# Designing an antibody against a glutaredoxin-like domain

The target is a glutaredoxin-like domain from Thermoleophilaceae: MTGEELVFVGKAGCHLCLERAEWVRAAARSRGLRLVELDASLDPALERLYGRRVPVLLHRERVLAELDFGPDELASALDRLIA

The starting antibody Fv, with its heavy (H:) and light (L:) chains each numbered sequentially, is: VH: QVQLPESGPRLVKPSETLSLTCSVSGESITNILVLWTWIRQHPGKGLEWIGNIFFDGYTDYSPSLKTRLTISIDTSKNQFYLRLNSATAADTAVYYCARFRYRSFTIFGHHVIIDVWGQGTTVTVSS VL: DIVMTQSPLSLPVTPGEPASISCRSSQSLVRSNGYNFLDWYLQKPGQSPQLLIYLASNRASGVPDRFSGSGSGTYFTLKISRVEAEDVGVYYCMQNLKSPYTFGQGTKVEIK

Predicted starting complex, target first:
Amino acid sequence: MTGEELVFVGKAGCHLCLERAEWVRAAARSRGLRLVELDASLDPALERLYGRRVPVLLHRERVLAELDFGPDELASALDRLIA
Amino acid sequence: QVQLPESGPRLVKPSETLSLTCSVSGESITNILVLWTWIRQHPGKGLEWIGNIFFDGYTDYSPSLKTRLTISIDTSKNQFYLRLNSATAADTAVYYCARFRYRSFTIFGHHVIIDVWGQGTTVTVSS
Amino acid sequence: DIVMTQSPLSLPVTPGEPASISCRSSQSLVRSNGYNFLDWYLQKPGQSPQLLIYLASNRASGVPDRFSGSGSGTYFTLKISRVEAEDVGVYYCMQNLKSPYTFGQGTKVEIK
């Protein structure tokens, strides 16, 4: 299903990214959403576009949440996506 | 089904510019999970990665071709392009467009695979 | 650039027998997470290449289990446990650890 995946971009060794990744995995699973997790630190294209914005959650090319987002912000963004 | 037909002149004169178009069908070219890619196959030789382009226009080029190479993207036409200046007989090859797709395999681990290839188009550089 | 070297370059086979192709890289293809960034592609006669094995040992969707990949670091092997006529073509290893992405020279498998 083209464009149905959530895309989470983070970096290995980024504590904020690790914490947010756990929240995103749980929230996506509970809503039946597929998730792709990318590591910007080893990919110049992702580093250029998202390297200073991690953690970032996207659907297609749109940012749903980024940086120090909270659990309520995440839940709201995902609920709007599936409405 | 995603398809990546290549098009453009099949005969190019030496010193002229080799120009090809890849028309992406079956998905939007604006895809964060994809590096849109050109690969060529020389007669009697193996495969050579030429370069790729991300949907935002970021390019990565083979160092051996970089000085002659431009890859570009037009999201409104759902197409990406290859331009190789100062063509020589060494540029005679079958040219493929391809989709390098990001896949996550582990936590914060991803790789790219070439999961879709065009049919290929033969370009001959000859007088 | 990471140089990929395949052996043999030509592999005549008898259907029903096993076949083995090796691939060496000039640099290690393993990342700190333990994965080896080595893929195998098959180009059947008259066709575009198609993915066979990814991350050294994982079969792509629809690939028969007679194909297996193994190896780590700088040395990798593709095995076909029992060759079938449809397995003819050119097999390529490819590193996708870092740009420029590079392929081996190819191994032509043909029925003898």
């Amino acid at each position: 299903m083209t464009g149905e995946e959530l895309v989470f971009v983070g970096k290995a060794g980024c504590h904020l990214c690790l914490e947010r990744a756990e929240w995103v995995r749980a929230a996506a699973r509970s809503r039946g959403l597929r998730l792709v997790e990318l590591d910007a630190s080893l990919d110049p294209a992702l580093e250029r576009l998202y390297g200073r914005r991690v953690p970032v959650l996207l659907h297609r090319e749109r940012v749903l949440a980024e940086l120090d987002f909270g659990p309520d912000e995440l839940a709201s963004a995902l609920d709007r996506l599936i409405a | 089904q995603v398809q990546l037909p290549e098009s453009g002149p099949r005969l190019v004169k030496p010193s002229e510019t080799l120009s090809l178009t890849c028309s992406v069908s079956g998905e939007s070219i604006t895809n964060i999970l994809v590096l849109w890619t050109w690969i060529r196959q020389h007669p009697g030789k193996g495969l050579e990665w030429i370069g790729n382009i991300f949907f935002d226009g970021y390019t990565d080029y083979s160092p051996s071709l970089k000085t002659r190479l431009t890859i570009s993207i037009d999201t409104s036409k759902n197409q990406f392009y290859l331009r190789l200046n100062s063509a020589t007989a060494a540029d005679t090859a079958v040219y493929y467009c391809a989709r390098f797709r990001y896949r996550s395999f582990t936590i914060f681990g991803h790789h790219v695979i070439i999961d879709v290839w065009g049919q290929g188009t033969t370009v001959t550089v000859s007088s | 650039d990471i140089v990929m070297t395949q052996s043999p370059l030509s592999l005549p086979v008898t259907p029903g027998e096993p076949a083995s192709i090796s691939c060496r890289s000039s640099q290690s293809l393993v990342r700190s997470n333990g994965y080896n960034f080595l893929d195998w592609y098959l180009q059947k006669p008259g066709q575009s290449p198609q993915l066979l094995i990814y991350l050294a040992s994982n079969r792509a969707s629809g690939v028969p289990d007679r194909f297996s990949g193994s190896g780590s670091g700088t040395y990798f092997t593709l095995k076909i446990s029992r060759v079938e006529a449809e397995d003819v073509g050119v097999y390529y290893c490819m590193q996708n650890l870092k740009s420029p992405y590079t392929f081996g020279q190819g191994t032509k498998v043909e029925i003898k």

Every structure and binding effect here is a computed guess, presumably reasonable but never measured.

## The heavy-chain loops and the light-chain edge

Is this binder improved by H:F55R/H:H110N/L:R31F? H:F55 rests on target L49 and E61, H:H110 on target L38 and D39, and L:R31 on target L42.

It appears not; predicted binding worsens, and the start remains the working design. H:R55 trades the ring's contacts for a hydrogen bond to target Y50, while the other edited positions keep their partners. Uncovering the leucine may be the cost, though the edits are not tested separately.

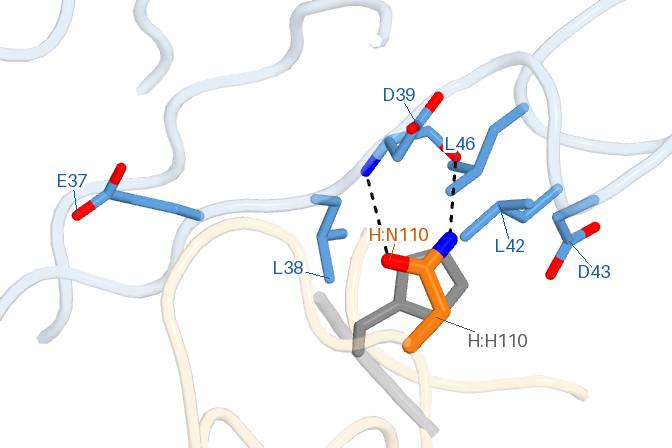
H:H110N, with the old side chain gray, the new one orange, and target residues including L38, D39 and L42 blue. These views use one predicted model apiece and draw its polar contacts as dashes; the text follows the consensus of the predictions, so the two can differ.

Would H:S104R/H:I107Q/H:F108L be predicted to bind better or worse than the working design? H:S104 hydrogen-bonds to the backbone of target E37, H:I107 leans on target R25, and H:F108 nestles among target F8, G10, C17, L18 and A21.

Far worse, the prediction says. None of the new side chains holds a steady contact, which suggests that the tip of CDR-H3 has lost its anchorage.

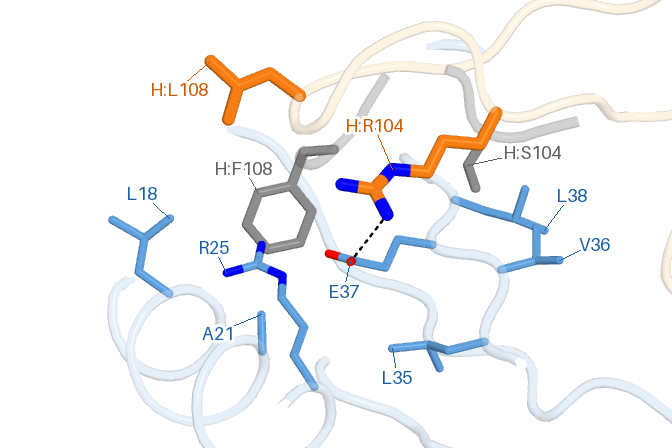
H:F108L and H:S104R near target L18, A21, R25 and E37.

In which direction does H:T30N push predicted binding? This CDR-H1 threonine lies against target E61.

Nowhere; predicted binding stays about level, and the edit is set aside. Asparagine only grazes E61, so that contact probably contributes little.

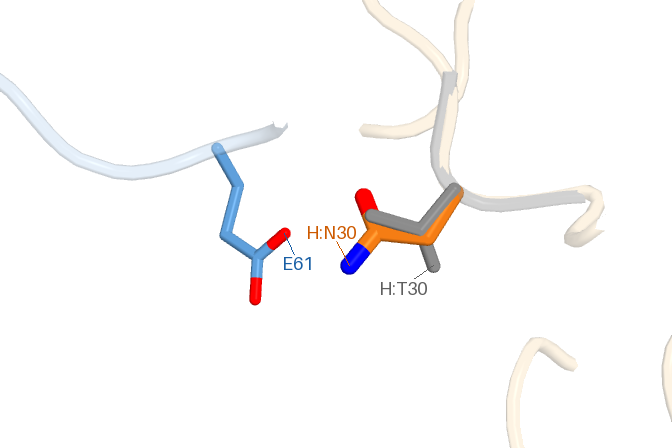
H:T30N beside target E61.

Would H:T30N/H:I107R/H:G109S/H:D115S make the binder better? H:T30 meets target E61 and H:I107 target R25, while H:G109 brushes target E37 and H:D115 has no steady partner.

Probably, yes: predicted binding improves, and this becomes the working design. H:R107 forms a salt bridge with target E22 and stays against R25 despite their like charges. The other new residues make little or no contact, so the bridge is a plausible but unproven explanation.

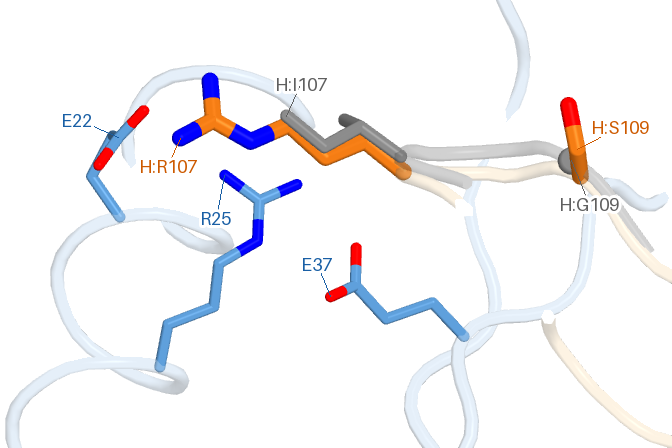
H:I107R and H:G109S with target E22, R25 and E37.

Is the binder improved by H:N31S/H:H110N/H:V112I? Of these, only H:H110 engages the target, touching its L38, D39 and L42 and hydrogen-bonding to the D39 backbone.

It appears so in the prediction, and all three edits carry forward. H:N110 preserves the histidine's contacts, H:S31 skims target E61, and H:I112 has no steady partner. Nearby, H:I32 gains a backbone hydrogen bond to target E61 while leaving target L58. A subtle reseating of the loops may be what helps.

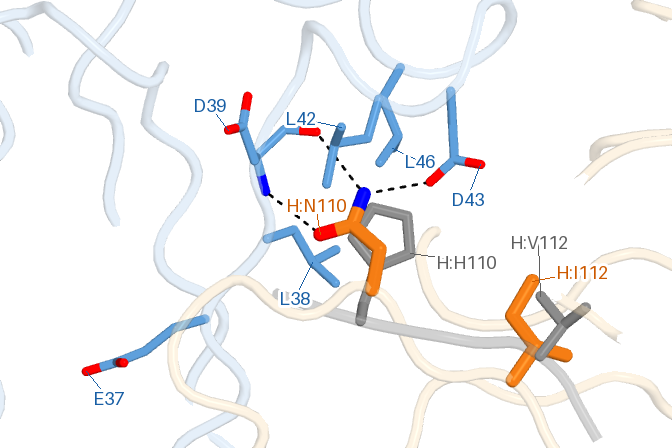
H:H110N and H:V112I with target L38, D39 and L42.

Would H:N30S be expected to bind better or worse than the working design? The asparagine is only just within reach of target E61.

Neither; the prediction is about the same, so H:N30 stays. Serine is equally peripheral, and a new hydrogen bond from H:E27 to target T2 brings no evident benefit. This position seems to tolerate various small polar residues.

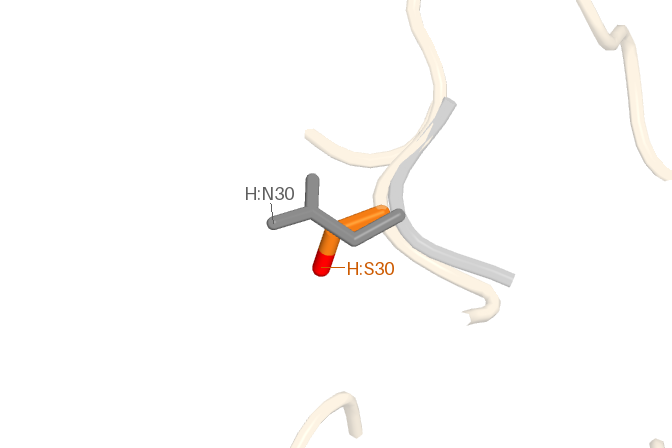
H:N30S, with no target residue close enough to draw.

## CDR-H3 along the target strand

In which direction does H:S104Y/H:F105A/H:T106I/H:F108H push modelled binding? The first three residues skim the target strand from L35 to E37. H:F108 now contacts target F8, A21, E37, L38 and D39, and pairs backbone to backbone with E37.

Downward, by prediction. H:Y104 reaches target R34 and L35, but H:A105 and H:I106 offer little, and H:H108 only brushes E37. The smaller, more polar histidine is probably a poor substitute in this partly hydrophobic site.

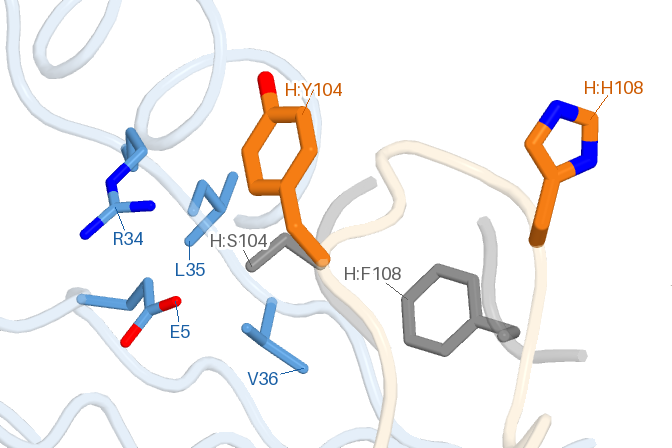
H:F108H and H:S104Y near target R34, L35 and V36, with the old binder laid onto the new pose.

Would H:R107E/H:S109G/H:N110H make the binder better? H:R107 presses against the like-charged target R25, H:S109 grazes target E37 and L42, and H:N110 holds target L38, D39 and L42.

Probably not; predicted binding looks worse. H:E107 does form a salt bridge with R25, and H:H110 keeps the asparagine's contacts, but H:F108 shifts from target E37 and L38 toward C17. Perhaps that shift, or placing glutamate near the acidic E37, outweighs the attractive charge pair.

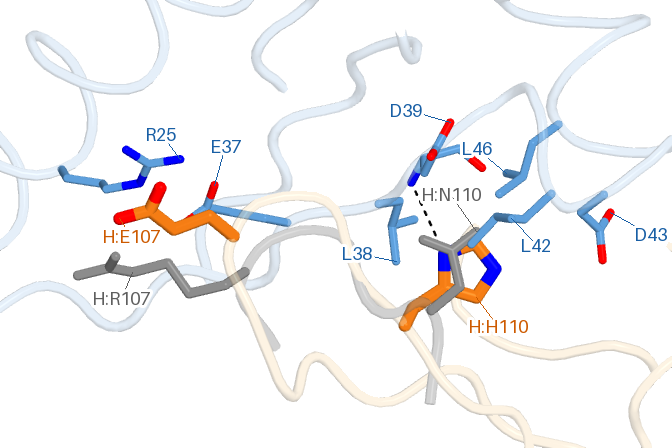
H:N110H and H:R107E with target R25, E37 and D39.

## The target's helical face and neighboring strands

Is the binder improved by H:D56P? This CDR-H2 aspartate forms a salt bridge with R48 on a target helix.

It appears not; modelled binding worsens. Proline touches target L49 but cannot pair with a charge. H:F55 also loses target L49, H:Y58 target P44, and H:I32 target Y50. The cost likely combines a missing salt bridge with a disturbed loop.

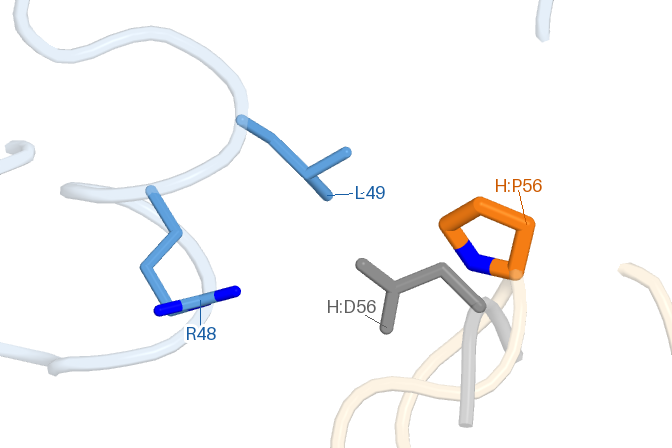
H:D56P beside target R48 and L49.

Would H:I32K/H:Y58L/H:F105Y/H:N110Y be predicted to bind better or worse than the working design? H:I32 sits among target V7, L46, Y50 and E61, and H:Y58 covers target P44, A45 and R48. H:F105 skims target L35 and V36, while H:N110 holds target L38, D39 and L42.

Far worse, as computed. No reliable bound arrangement emerges, so there are no new contacts to interpret. Putting a charged lysine into a largely hydrophobic patch is one suspect, and crowding by H:Y110 is another.

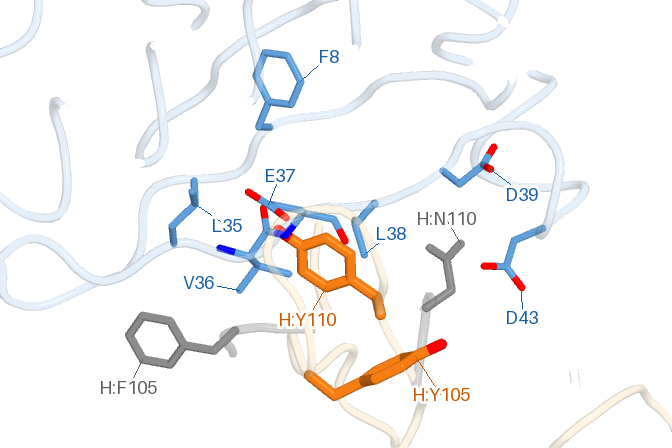
H:N110Y and H:F105Y near target V36, L38 and D39, with the variant laid onto the earlier design's pose.

In which direction does H:T106P push computed binding? This CDR-H3 threonine makes only glancing contact with target E37.

Upward, the prediction says, and the edit joins the working design. Proline has no steady target contact, though H:S104 now settles against target V36. Because proline restricts the backbone, it may help hold the loop in its binding shape.

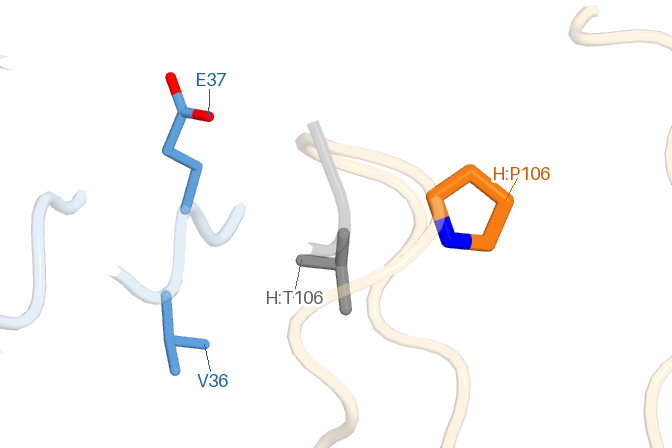
H:T106P near target V36 and E37.

Would H:L33W make the binder better? This CDR-H1 leucine fits against V7 and V36 on the target's strands.

Probably not; it is predicted to bind worse. Tryptophan keeps V7 but swaps V36 for target E4 and E5. H:I32 loses its backbone hydrogen bond to target E61, and H:Y102 loses target L46. The large ring seems to displace its neighbors.

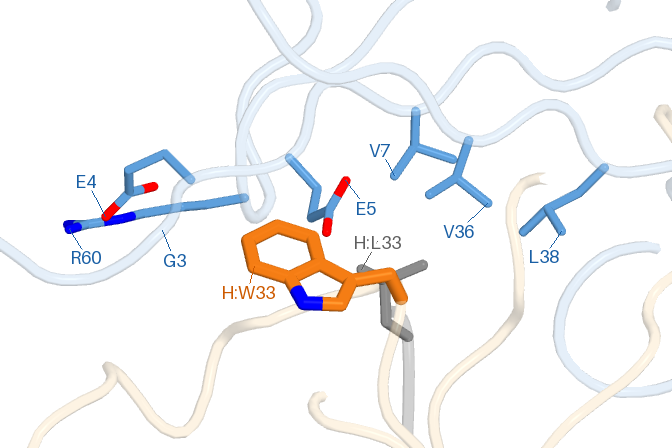
H:L33W among target E4, E5, V7 and V36.

## The CDR-H3 aromatics and their surroundings

Is the binder improved by H:R107D/H:F108V/H:N110H? H:R107 now touches target R25 and forms a salt bridge with target E37. H:F108 spans target F8, A21 and E37 through D39, beside H:N110 on target L38, D39 and L42.

It appears not; expected binding falls. Neither H:D107 nor H:V108 keeps a steady contact, and new hydrogen bonds from H:S109 and H:H110 to the E37 backbone do not make up the difference. Valine is probably too short, and E37 may repel the aspartate.

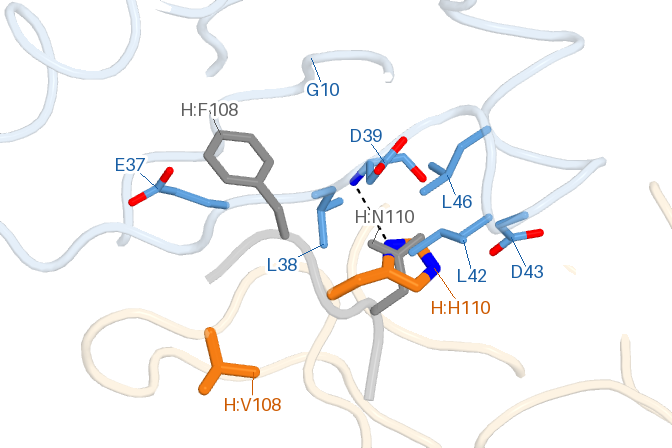
H:N110H and H:F108V with target G10, E37, L38 and D39.

Would H:N30T/H:Y102F/H:I112T/L:Y101F be expected to bind better or worse than the working design? H:Y102 lies against target L38, D43 and L46 and hydrogen-bonds to D43. H:N30 grazes target E61, and the other two lack steady contacts.

Neither; predicted binding is about the same, and the edits are dropped. H:T30 sits more snugly on E61, and H:F102 keeps the ring contacts without the hydrogen bond. Unless the edits offset one another, the ring matters more than its hydroxyl.

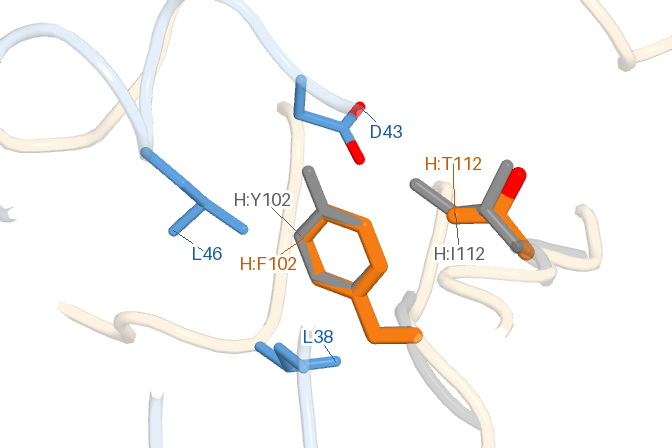
H:Y102F and H:I112T with target L38, D43 and L46.

In which direction does H:N30S/H:I32V/H:F108E/L:Y35N push predicted binding? H:N30 brushes target E61, H:I32 contacts target V7, L46, Y50 and E61, and H:F108 occupies its site by target F8 and A21. L:Y35 has no steady partner.

Downward, as modelled. H:S30 meets E61, but H:V32 loses L46 and E61 while gaining target R60. H:E108 keeps the backbone bond to target E37, yet abandons F8 and A21 and brings two negative charges together. Lost hydrophobic contact and repulsion may both contribute.

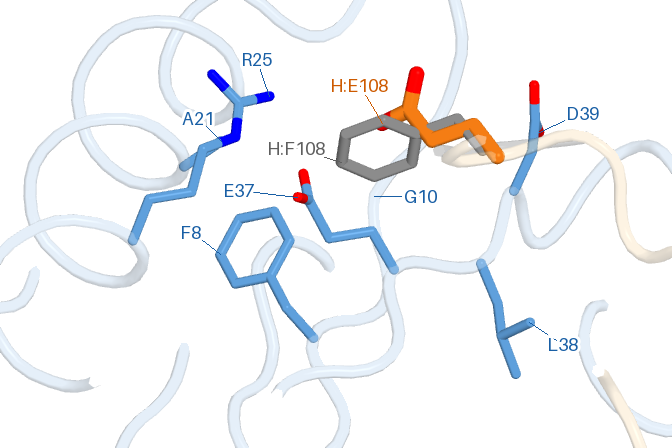
H:F108E among target F8, A21 and E37.

## The whole interface

The best design carries H:T30N/H:N31S/H:T106P/H:I107R/H:G109S/H:H110N/H:V112I/H:D115S and is predicted to bind far better than the start, with a confidently modelled interface: VH: QVQLPESGPRLVKPSETLSLTCSVSGESINSILVLWTWIRQHPGKGLEWIGNIFFDGYTDYSPSLKTRLTISIDTSKNQFYLRLNSATAADTAVYYCARFRYRSFPRFSNHIIISVWGQGTTVTVSS VL: DIVMTQSPLSLPVTPGEPASISCRSSQSLVRSNGYNFLDWYLQKPGQSPQLLIYLASNRASGVPDRFSGSGSGTYFTLKISRVEAEDVGVYYCMQNLKSPYTFGQGTKVEIK

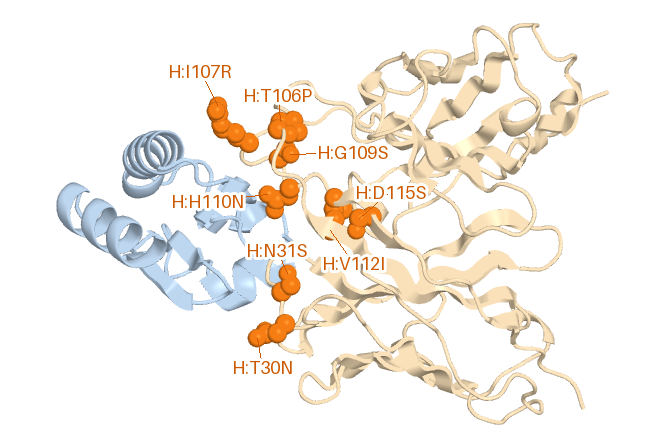
The final complex, with the target pale blue, the binder pale orange, and side chains that differ from the start as orange spheres.

What does this target want from a binder? The predictions favor hydrophobic side chains of the appropriate size, supplied by the heavy chain. H:I32 and H:L33 provide aliphatic contact around target V7, while H:F54, H:F55 and H:Y58 cover the target helix from P44 to L49. An aromatic ring suits H:102, apparently with or without a hydroxyl. Phenylalanine is favored at H:108: every variant replacing it fares worse, although each also carries other edits.

Around these, the favored design pairs H:D56 with target R48, H:R107 with target E37, and the untested H:R101 with target E5. Asparagine or histidine at H:110 can hydrogen-bond to the target D39 backbone, and proline at H:106 helps without a steady contact of its own.

The predictions disfavor tryptophan at H:33 and proline at H:56. Less certainly, because the edits come in groups, they also argue against acidic residues at H:107 or H:108 and positive charges in place of the hydrophobic H:I32 or H:F55.